Interviewer: The target is alkylmercury lyase from a Chloroflexota bacterium: MNDERAMERVWDARHFVYAFWVEHTHPPTVQDTANGLGIELESVRALYEELGKRHALLLMPGTHSIRMAWPFSGVPTGYRVRVGTQNYYANCAWDSFGIPAALHADAQIDAFCSNTQEPLHFTVRQGKISGDSAVIYFRIPFANWYDDLVFT

The starting minibinder is: RDELTRMFDLLLELSERFVRREAERQGLDADTEPVPITLDEAADFFAHVASSDNPDETAAAGLAFIDQ

A model of the two together, with the target as the first chain:
């Protein structure tokens, strides 16, 4: 299989991961992705490892459990985003805004101030964010990520 | 088929560009430290980039907003 076909499989797996996460509110396990793509478990493990190397997702160290694919967190956090009946975890307040932005949907967001540990609440309605006044800290997760993404 | 993932990728890319611009304005190194952004600034950014469910329109709106 040439590099173009190998790359296509990697990005097909990535698309499945996001679609699954949106629908089910949690990352797909290796088994979930194997079932969804009709491929063997070991092939999915390899694809997850390749996605991690490319910074398309973050695996829990030493495992094939997905820790993060921006803006989603694969583990509970203090940043919970509700869209209709779906409840997602985000990695920070900025990521929390990214979920309704990407889905083009209204949302209710429960967060907290990292400095004071006070609970915060935001609403997204028709693209407008409102709520508690706050300073939001964003840490760029993958320094070379967007150079690769410009051409997708 | 791929528009959902394209939207997530684009929003991350635009977020990073916006944050790097804000870091430069504040004299911060975006590669080594979190960059503080007010709710008003974040709301303005997302209102511009979330104004369309079309990734190409989102890219154009986001780049125009960042470049101002």
């Amino acid at each position: 299989m040439n590099d173009e076909r190998a790359m296509e499989r990697v990005w097909d797996a990535r698309h499945f991961v996001y679609a699954f996460w949106v629908e089910h509110t949690h990352p797909p396990t290796v088994q979930d992705t194997a079932n969804g793509l009709g491929i063997e478990l070991e092939s999915v493990r390899a694809l997850y490892e390749e996605l991690g190397k490319r910074h398309a997702l973050l695996l829990m160290p030493g495992t094939h459990s997905i820790r993060m694919a921006w803006p989603f967190s694969g583990v509970p956090t203090g940043y919970r985003v509700r869209v209709g009946t779906q409840n997602y975890y985000a990695n920070c307040a900025w990521d929390s805004f990214g979920i309704p932005a990407a889905l083009h949907a209204d949302a209710q967001i429960d967060a907290f101030c990292s400095n004071t540990q006070e609970p915060l609440h935001f609403t997204v309605r028709q693209g407008k964010i409102s709520g508690d006044s706050a300073v939001i800290y964003f840490r760029i997760p993958f320094a070379n990520w967007y150079d690769d993404l410009v051409f997708t | 088929r791929d528009e959902l993932t394209r939207m997530f990728d684009l929003l991350l890319e635009l977020s990073e560009r916006f944050v790097r611009r804000e870091a430069e304005r504040q004299g911060l190194d975006a590669d080594t430290e979190p960059v503080p952004i007010t709710l008003d600034e974040a709301a303005d950014f997302f209102a511009h980039v979330a104004s369309s469910d079309n990734p190409d329109e989102t890219a154009a709106a986001g780049l125009a907003f960042i470049d101002q």

Designer: All structures and effects here are model predictions, with no binding measurements behind them.

Interviewer: The first mutant has Arg20Glu and Thr38Ile. The binder's Arg20 rests against target Ile140, while its Thr38 grazes target Ala134 and Val135. How do you rate the pair for affinity?

Designer: Negative, most likely. Glu20 has no stable contact and Ile38 still only grazes the target, so the lost Ile140 contact may go uncompensated.

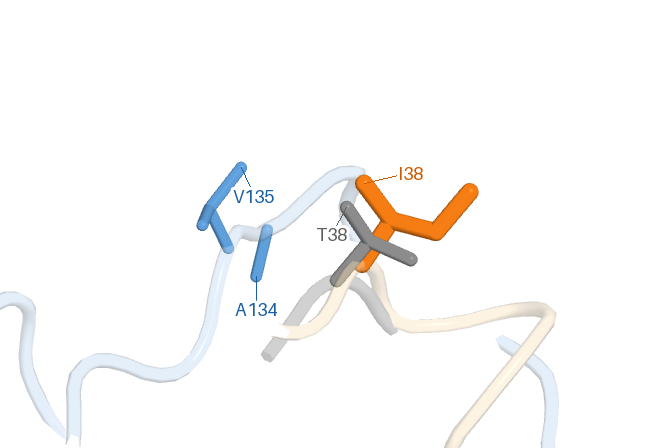
Thr38Ile near Ala134 and Val135, with the old side chain gray, the new one orange and target residues blue. Only one of the repeated predictions is pictured each time, with dashes for its possible hydrogen bonds; the text goes by what most predictions agree on, which may be fewer bonds.

Interviewer: Could Glu16Val, Pro34Glu, Leu39Ile and Asp53Pro boost binding? The old residues touch, respectively, the target's Ile140; Tyr137 and Arg139; Phe97, Phe122 and Ala134's backbone; and His104.

Designer: Yes, predicted binding improves, making this the running best. Those contacts persist, and Ile39 also nestles against Ala134. Valine may suit greasy Ile140 better than glutamate, but no mutation can be credited separately.

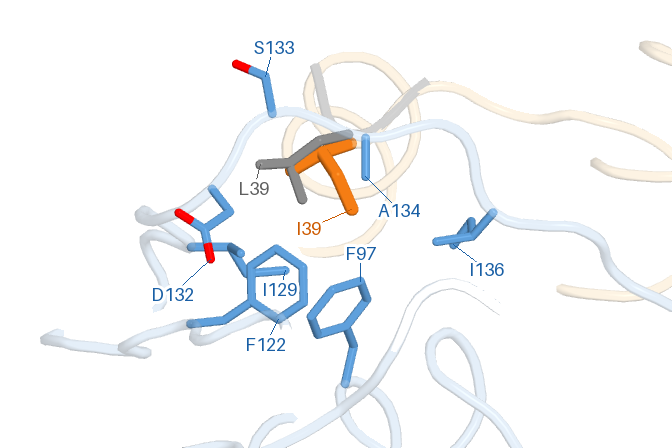
Leu39Ile among target Phe97, Phe122, Ala134 and Ile136.

Interviewer: Ser15, in the binder's first helix, hydrogen-bonds to target Trp94. Does Ser15Thr make it stickier?

Designer: No, it is predicted to be about equally sticky, so it isn't kept. Threonine retains the bond and reaches target Phe138, apparently too little to matter alone.

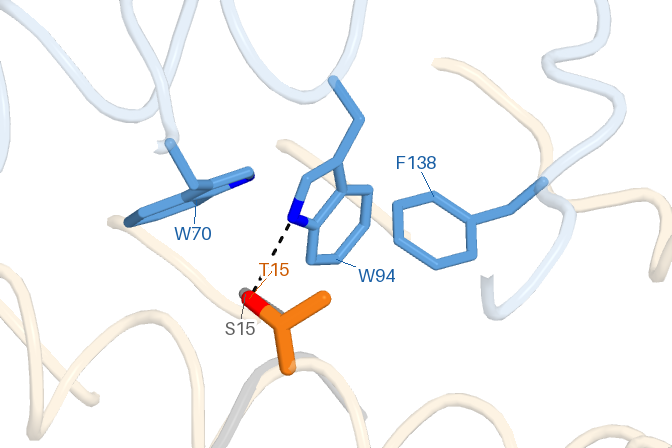
Ser15Thr beside target Trp70, Trp94 and Phe138.

Interviewer: How does Ser15Thr with Ser51Thr compare with the running best? Loop residue Ser51 only brushes target His104.

Designer: It probably outperforms it, and both mutations carry forward. Thr15 again reaches Phe138, while Thr51 still only brushes His104. Since Ser15Thr alone is neutral, Thr51 or the combination seems responsible, though the contacts don't show how.

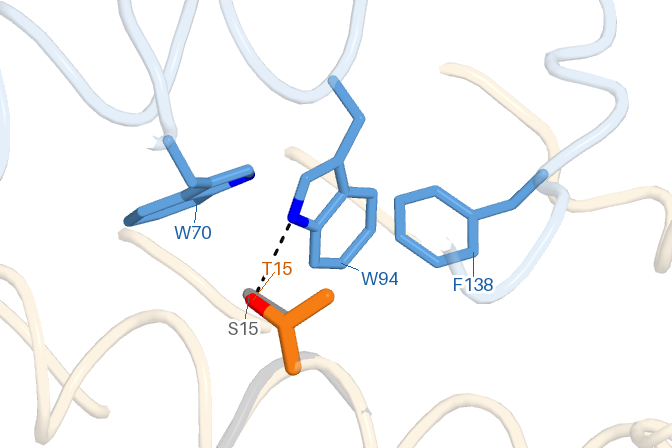
Ser15Thr with target Trp70, Trp94 and Phe138.

Interviewer: Arg1 makes a backbone hydrogen bond to target His15. How does Arg1Ser affect the favourability of binding?

Designer: It goes up in the prediction, giving a new running best. Ser1 has no lasting contact, but binder Thr5 now lies against His15, so perhaps the helix start settles better.

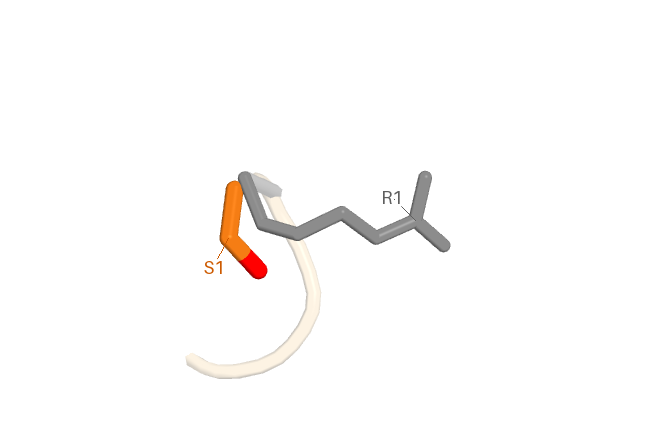
Arg1Ser, with no target residue close enough to draw.

Interviewer: Rate Thr15Phe, Ile37Met, Ile39Ser and Ala43Leu. Thr15 and strand residue Ile37 touch target Trp94. In the second helix, Ile39 sits among target Phe97, Phe122, Ala134 and Ile136, and Ala43 meets Ile129.

Designer: Strongly negative, most likely. Phe15 cannot make the Trp94 hydrogen bond, Met37 shifts to Phe138, and Leu43 adds Phe97. Ser39 gains hydrogen bonds to the target backbone but leaves Phe97 and Ile136, probably a poor trade in a hydrophobic patch.

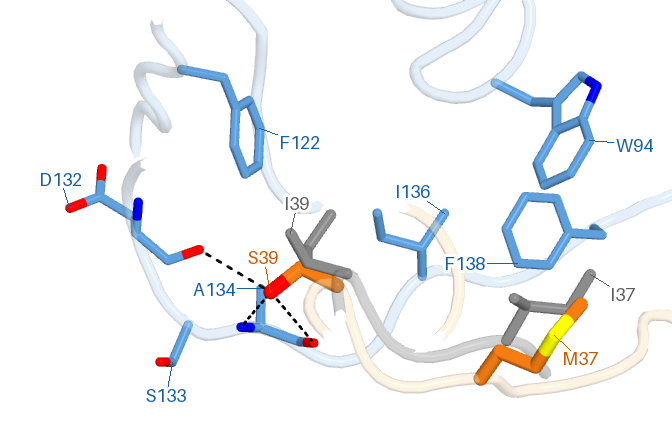
Ile39Ser and Ile37Met near target Trp94, Phe122, Ile136 and Phe138.

Interviewer: Could Val19Ile, Ile39Leu, Ala43Met and Phe46Tyr strengthen binding? Val19 touches target Phe138 and Ile140, Ile39 and Ala43 sit as before, and Phe46 lies against target Trp94, Phe97, Gly98, Ala101 and Ile129.

Designer: No, they likely reduce it. Ile19 and Met43 keep their partners and Tyr46 adds hydrogen bonds to Trp94, but Leu39 loses Ile136 and Ala134, backbone bond included. That loss, or the cost of burying a hydroxyl, could be responsible.

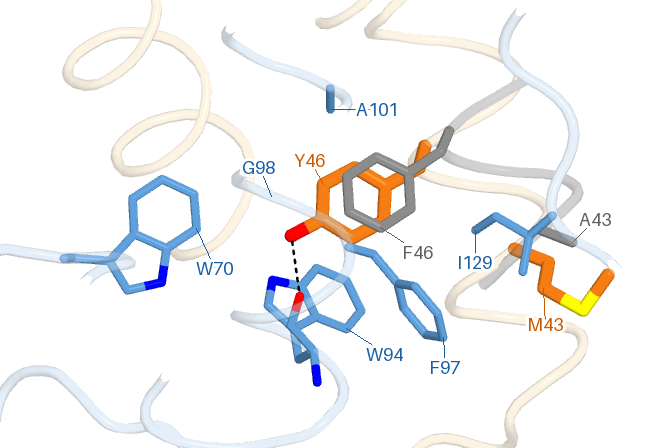
Phe46Tyr and Ala43Met near target Trp94, Phe97 and Ile129.

Interviewer: Glu13 touches target Phe151, and Pro53 target His104. Do Glu13Ala and Pro53His make the binder stickier?

Designer: No, about equally sticky in the model, so neither is kept. Both contacts survive and Ala13 adds target Tyr146, suggesting fairly tolerant positions.

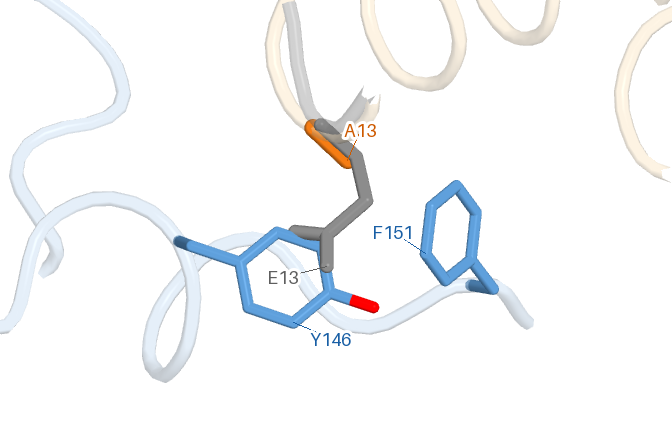
Glu13Ala beside target Tyr146 and Phe151.

Interviewer: Evaluate Leu11Arg, Leu12Ser, Ile37Val and Phe46Glu. Leu11 meets target Trp70, Ala101 and Ala102, and Leu12 target Trp70, Trp145 and Tyr146. Ile37 and Phe46 both touch target Trp94.

Designer: This mutant probably falls far below the running best. Arg11 loses Ala102, Ser12 hardly reaches the aromatic rings, and both Val37 and Glu46 leave Trp94. Charged and small polar groups seem ill suited to this nonpolar surface.

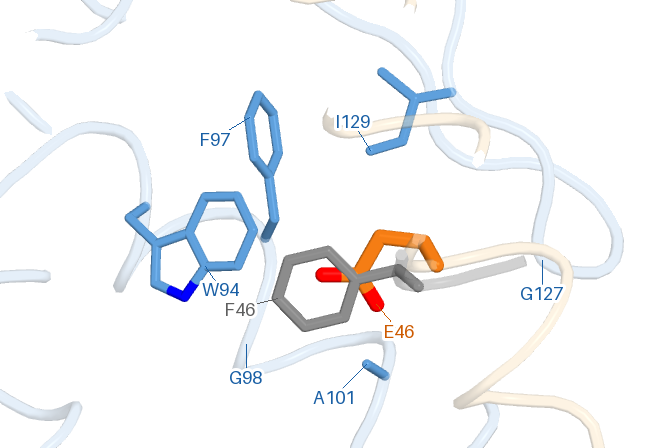
Phe46Glu near target Trp94, Phe97, Ala101 and Ile129.

Interviewer: How do Asp9Ile, Val35Leu, Pro36Ile and Phe46Val affect favourability? Asp9 forms a salt bridge with target Arg14, Val35 pairs backbones with target Phe138, Pro36 touches target Tyr137, and Phe46 covers the Trp94 patch.

Designer: Predicted favourability drops sharply. Leu35 keeps the pairing and Ile36 adds target Val135, but the Arg14 bridge vanishes and Val46 loses Trp94, Gly98 and Ala101. Valine is hydrophobic yet plausibly too small here.

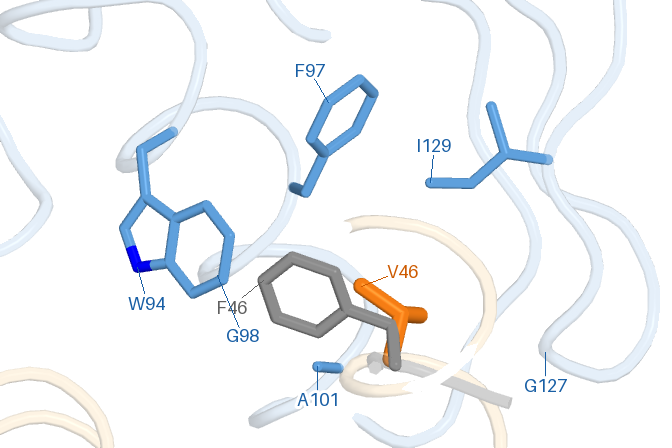
Phe46Val near target Trp94, Phe97, Gly98 and Ala101.

Interviewer: Rate Leu11Gly with Glu34Asp. Leu11 lies between target Trp70, Ala101 and Ala102, and loop residue Glu34 against target Tyr137 and Arg139.

Designer: Negative, most likely. Asp34 gains a salt bridge to Arg139, but Gly11 keeps only a faint touch on Trp70. Glycine probably leaves a cavity and may loosen the helix.

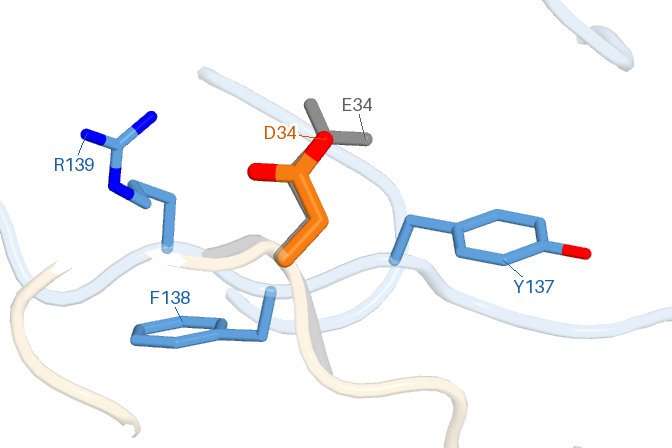
Glu34Asp beside target Tyr137, Phe138 and Arg139.

Interviewer: Could Leu4Phe, Leu10Phe, Ile37Val and Ser52Pro boost binding? The first three touch target Val22, Phe151 and Trp94 respectively, and Ser52 has a backbone hydrogen bond to target His104.

Designer: No, they likely weaken it greatly. Phe4 adds target Leu103, but Phe10 loses Phe151, Val37 loses Trp94, and Pro52 loses the hydrogen bond. Any of these losses could contribute.

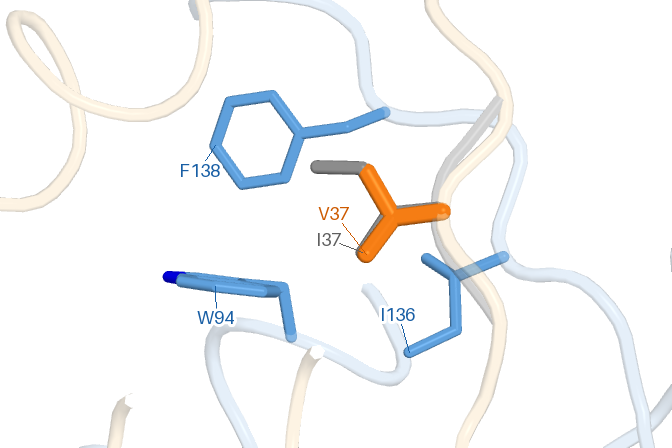
Ile37Val near target Trp94, Ile136 and Phe138.

Interviewer: Phe8 sits among target Tyr18, Val22, Pro71, Phe72 and Ala102. Does Phe8Lys make the binder stickier?

Designer: No, less sticky, by prediction. Lys8 hydrogen-bonds to Tyr18 and touches Trp70, but abandons the rest of the pocket and brings positive charge near target Arg14. This lone mutation suggests the pocket favors a hydrophobic ring.

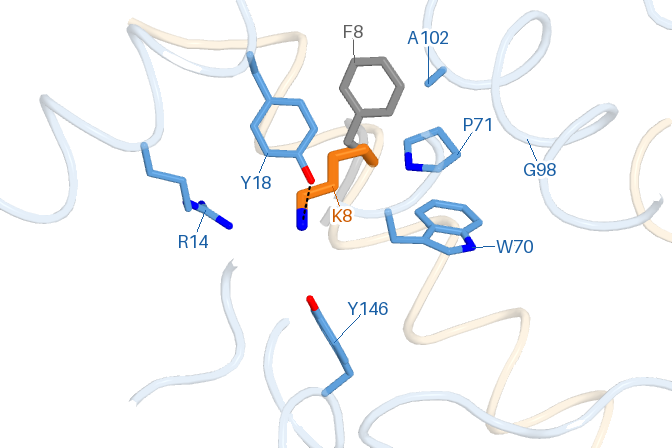
Phe8Lys near target Arg14, Tyr18, Trp70 and Pro71.

Interviewer: Evaluate Met7Phe with Thr51Ser. Met7 touches target Ala102, and Thr51 skims target His104.

Designer: It probably underperforms the running best. Phe7 adds His104, while Ser51 drifts out of contact. That fits the earlier hint that Thr51 helps, although the bulky ring could also be at fault.

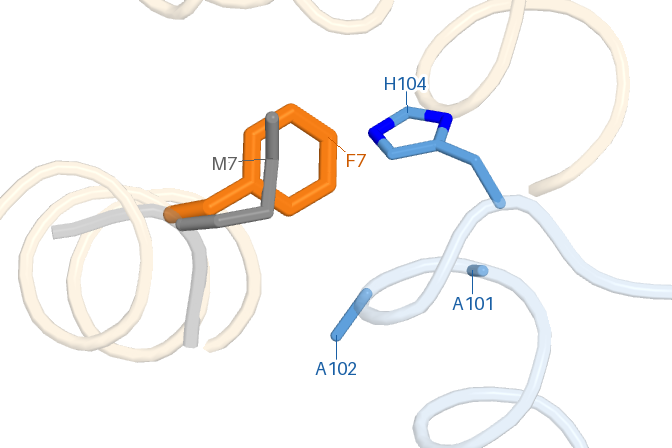
Met7Phe beside target Ala101, Ala102 and His104.

Interviewer: Asp2 only grazes target His15. What does Asp2Gly do to favourability?

Designer: It is predicted to be unaffected, so Asp2 stays. Gly2 just brushes target Trp11 and His15, so this position seems to contribute little.

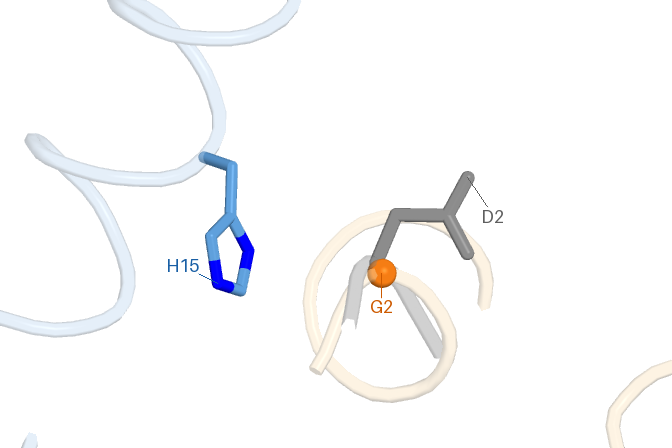
Asp2Gly near target His15.

Interviewer: Rate Leu12Ile with Ala43Val. Leu12 rests on target Trp70, Trp145 and Tyr146, and Ala43 on target Ile129.

Designer: Negative, most likely. The partners remain and Ile12 even adds a backbone hydrogen bond to Tyr146, so contacts don't explain it. Both new residues are beta-branched, which may strain their helices.

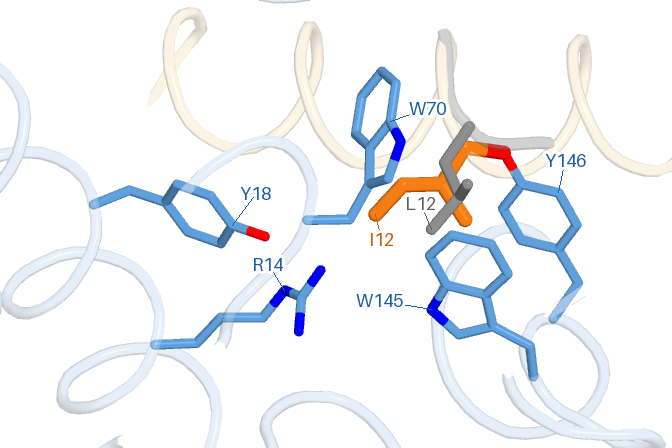
Leu12Ile among target Trp70, Trp145 and Tyr146.

Interviewer: Could Glu34Gly boost binding? Glu34 leans on target Tyr137 and Arg139.

Designer: No, binding likely stays level, and Glu34 is retained. Gly34 scarcely touches either, which suggests this side chain is dispensable.

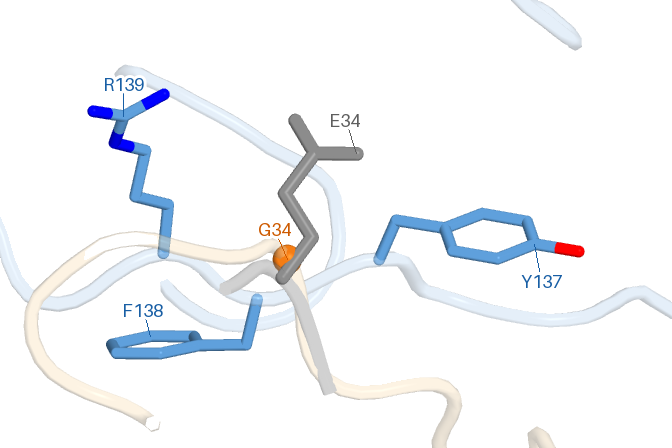
Glu34Gly beside target Tyr137, Phe138 and Arg139.

Interviewer: Do Phe8His, Ala43Gly, Ala50Val and Pro53Ala make it stickier? Phe8 fills the target's Tyr18 pocket, and the others touch target Ile129, Ala101 and His104 respectively.

Designer: No, far less sticky in the model. His8 loses Val22 and Phe72, and Gly43 nearly loses Ile129, while Val50 and Ala53 keep their partners. Histidine may be too polar, echoing lysine, but its share isn't isolated.

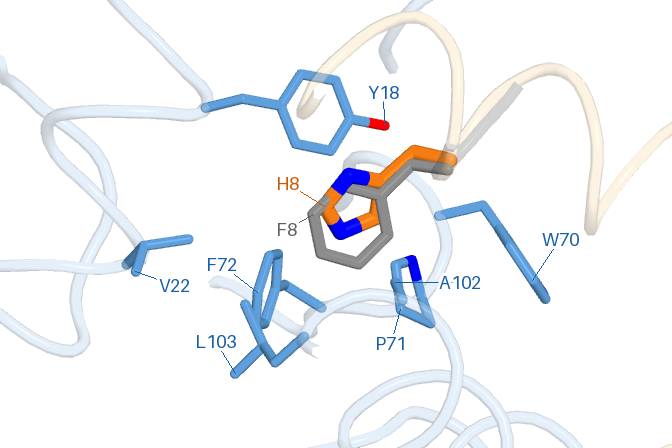
Phe8His among target Tyr18, Val22, Pro71 and Phe72.

Interviewer: Evaluate Ala50Glu. Ala50, in a binder loop, touches target Ala101.

Designer: It probably underperforms the running best. Glu50 also reaches target His104 and Gly127 but forms no salt bridge, so it may pay for partly burying its charge.

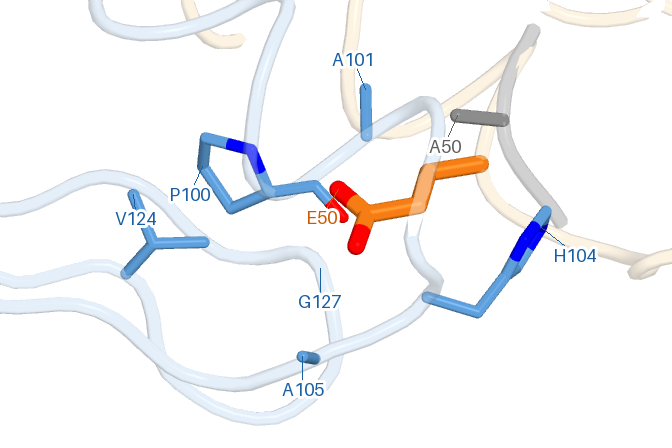
Ala50Glu near target Ala101, His104 and Gly127.

Interviewer: Which design is best overall?

Designer: The one carrying Arg1Ser, Ser15Thr, Glu16Val, Pro34Glu, Leu39Ile, Ser51Thr and Asp53Pro. It is predicted to bind far better than the start, with a confidently modelled interface: SDELTRMFDLLLELTVRFVRREAERQGLDADTEEVPITIDEAADFFAHVATSPNPDETAAAGLAFIDQ

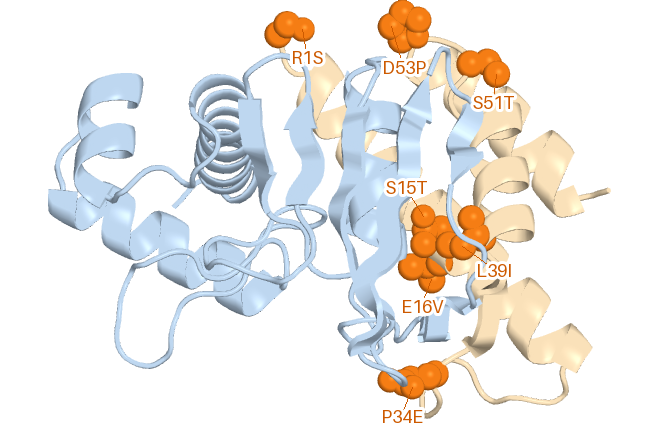
The final complex, with the target pale blue, the binder pale orange and side chains that differ from the start as orange spheres.

Interviewer: What does this target want from a binder?

Designer: The predictions favor well-fitted hydrophobic side chains. On the binder's first helix, that means Phe8 in the target's Tyr18 pocket and Leu11 and Leu12 against target Trp70. Around target Trp94 and Phe97, they favor binder Ile37, Ile39 and Phe46, with small alanines at 43 and 50.

The favored design also has polar anchors: binder Asp9 to target Arg14, binder Thr15 to target Trp94, and backbone bonds from binder 35, 37 and 39 to target Phe138, Ile136 and Ala134. Ser1 and Thr51 seem helpful despite little contact, while binder positions 2, 13, 34 and 53 look tolerant.

The predictions argue against charge at binder positions 8 and 50, and against shrinking the hydrophobic anchors or making them polar, though most of that evidence comes from combined mutations. Extra hydrogen bonds or salt bridges don't appear to repay lost hydrophobic contact.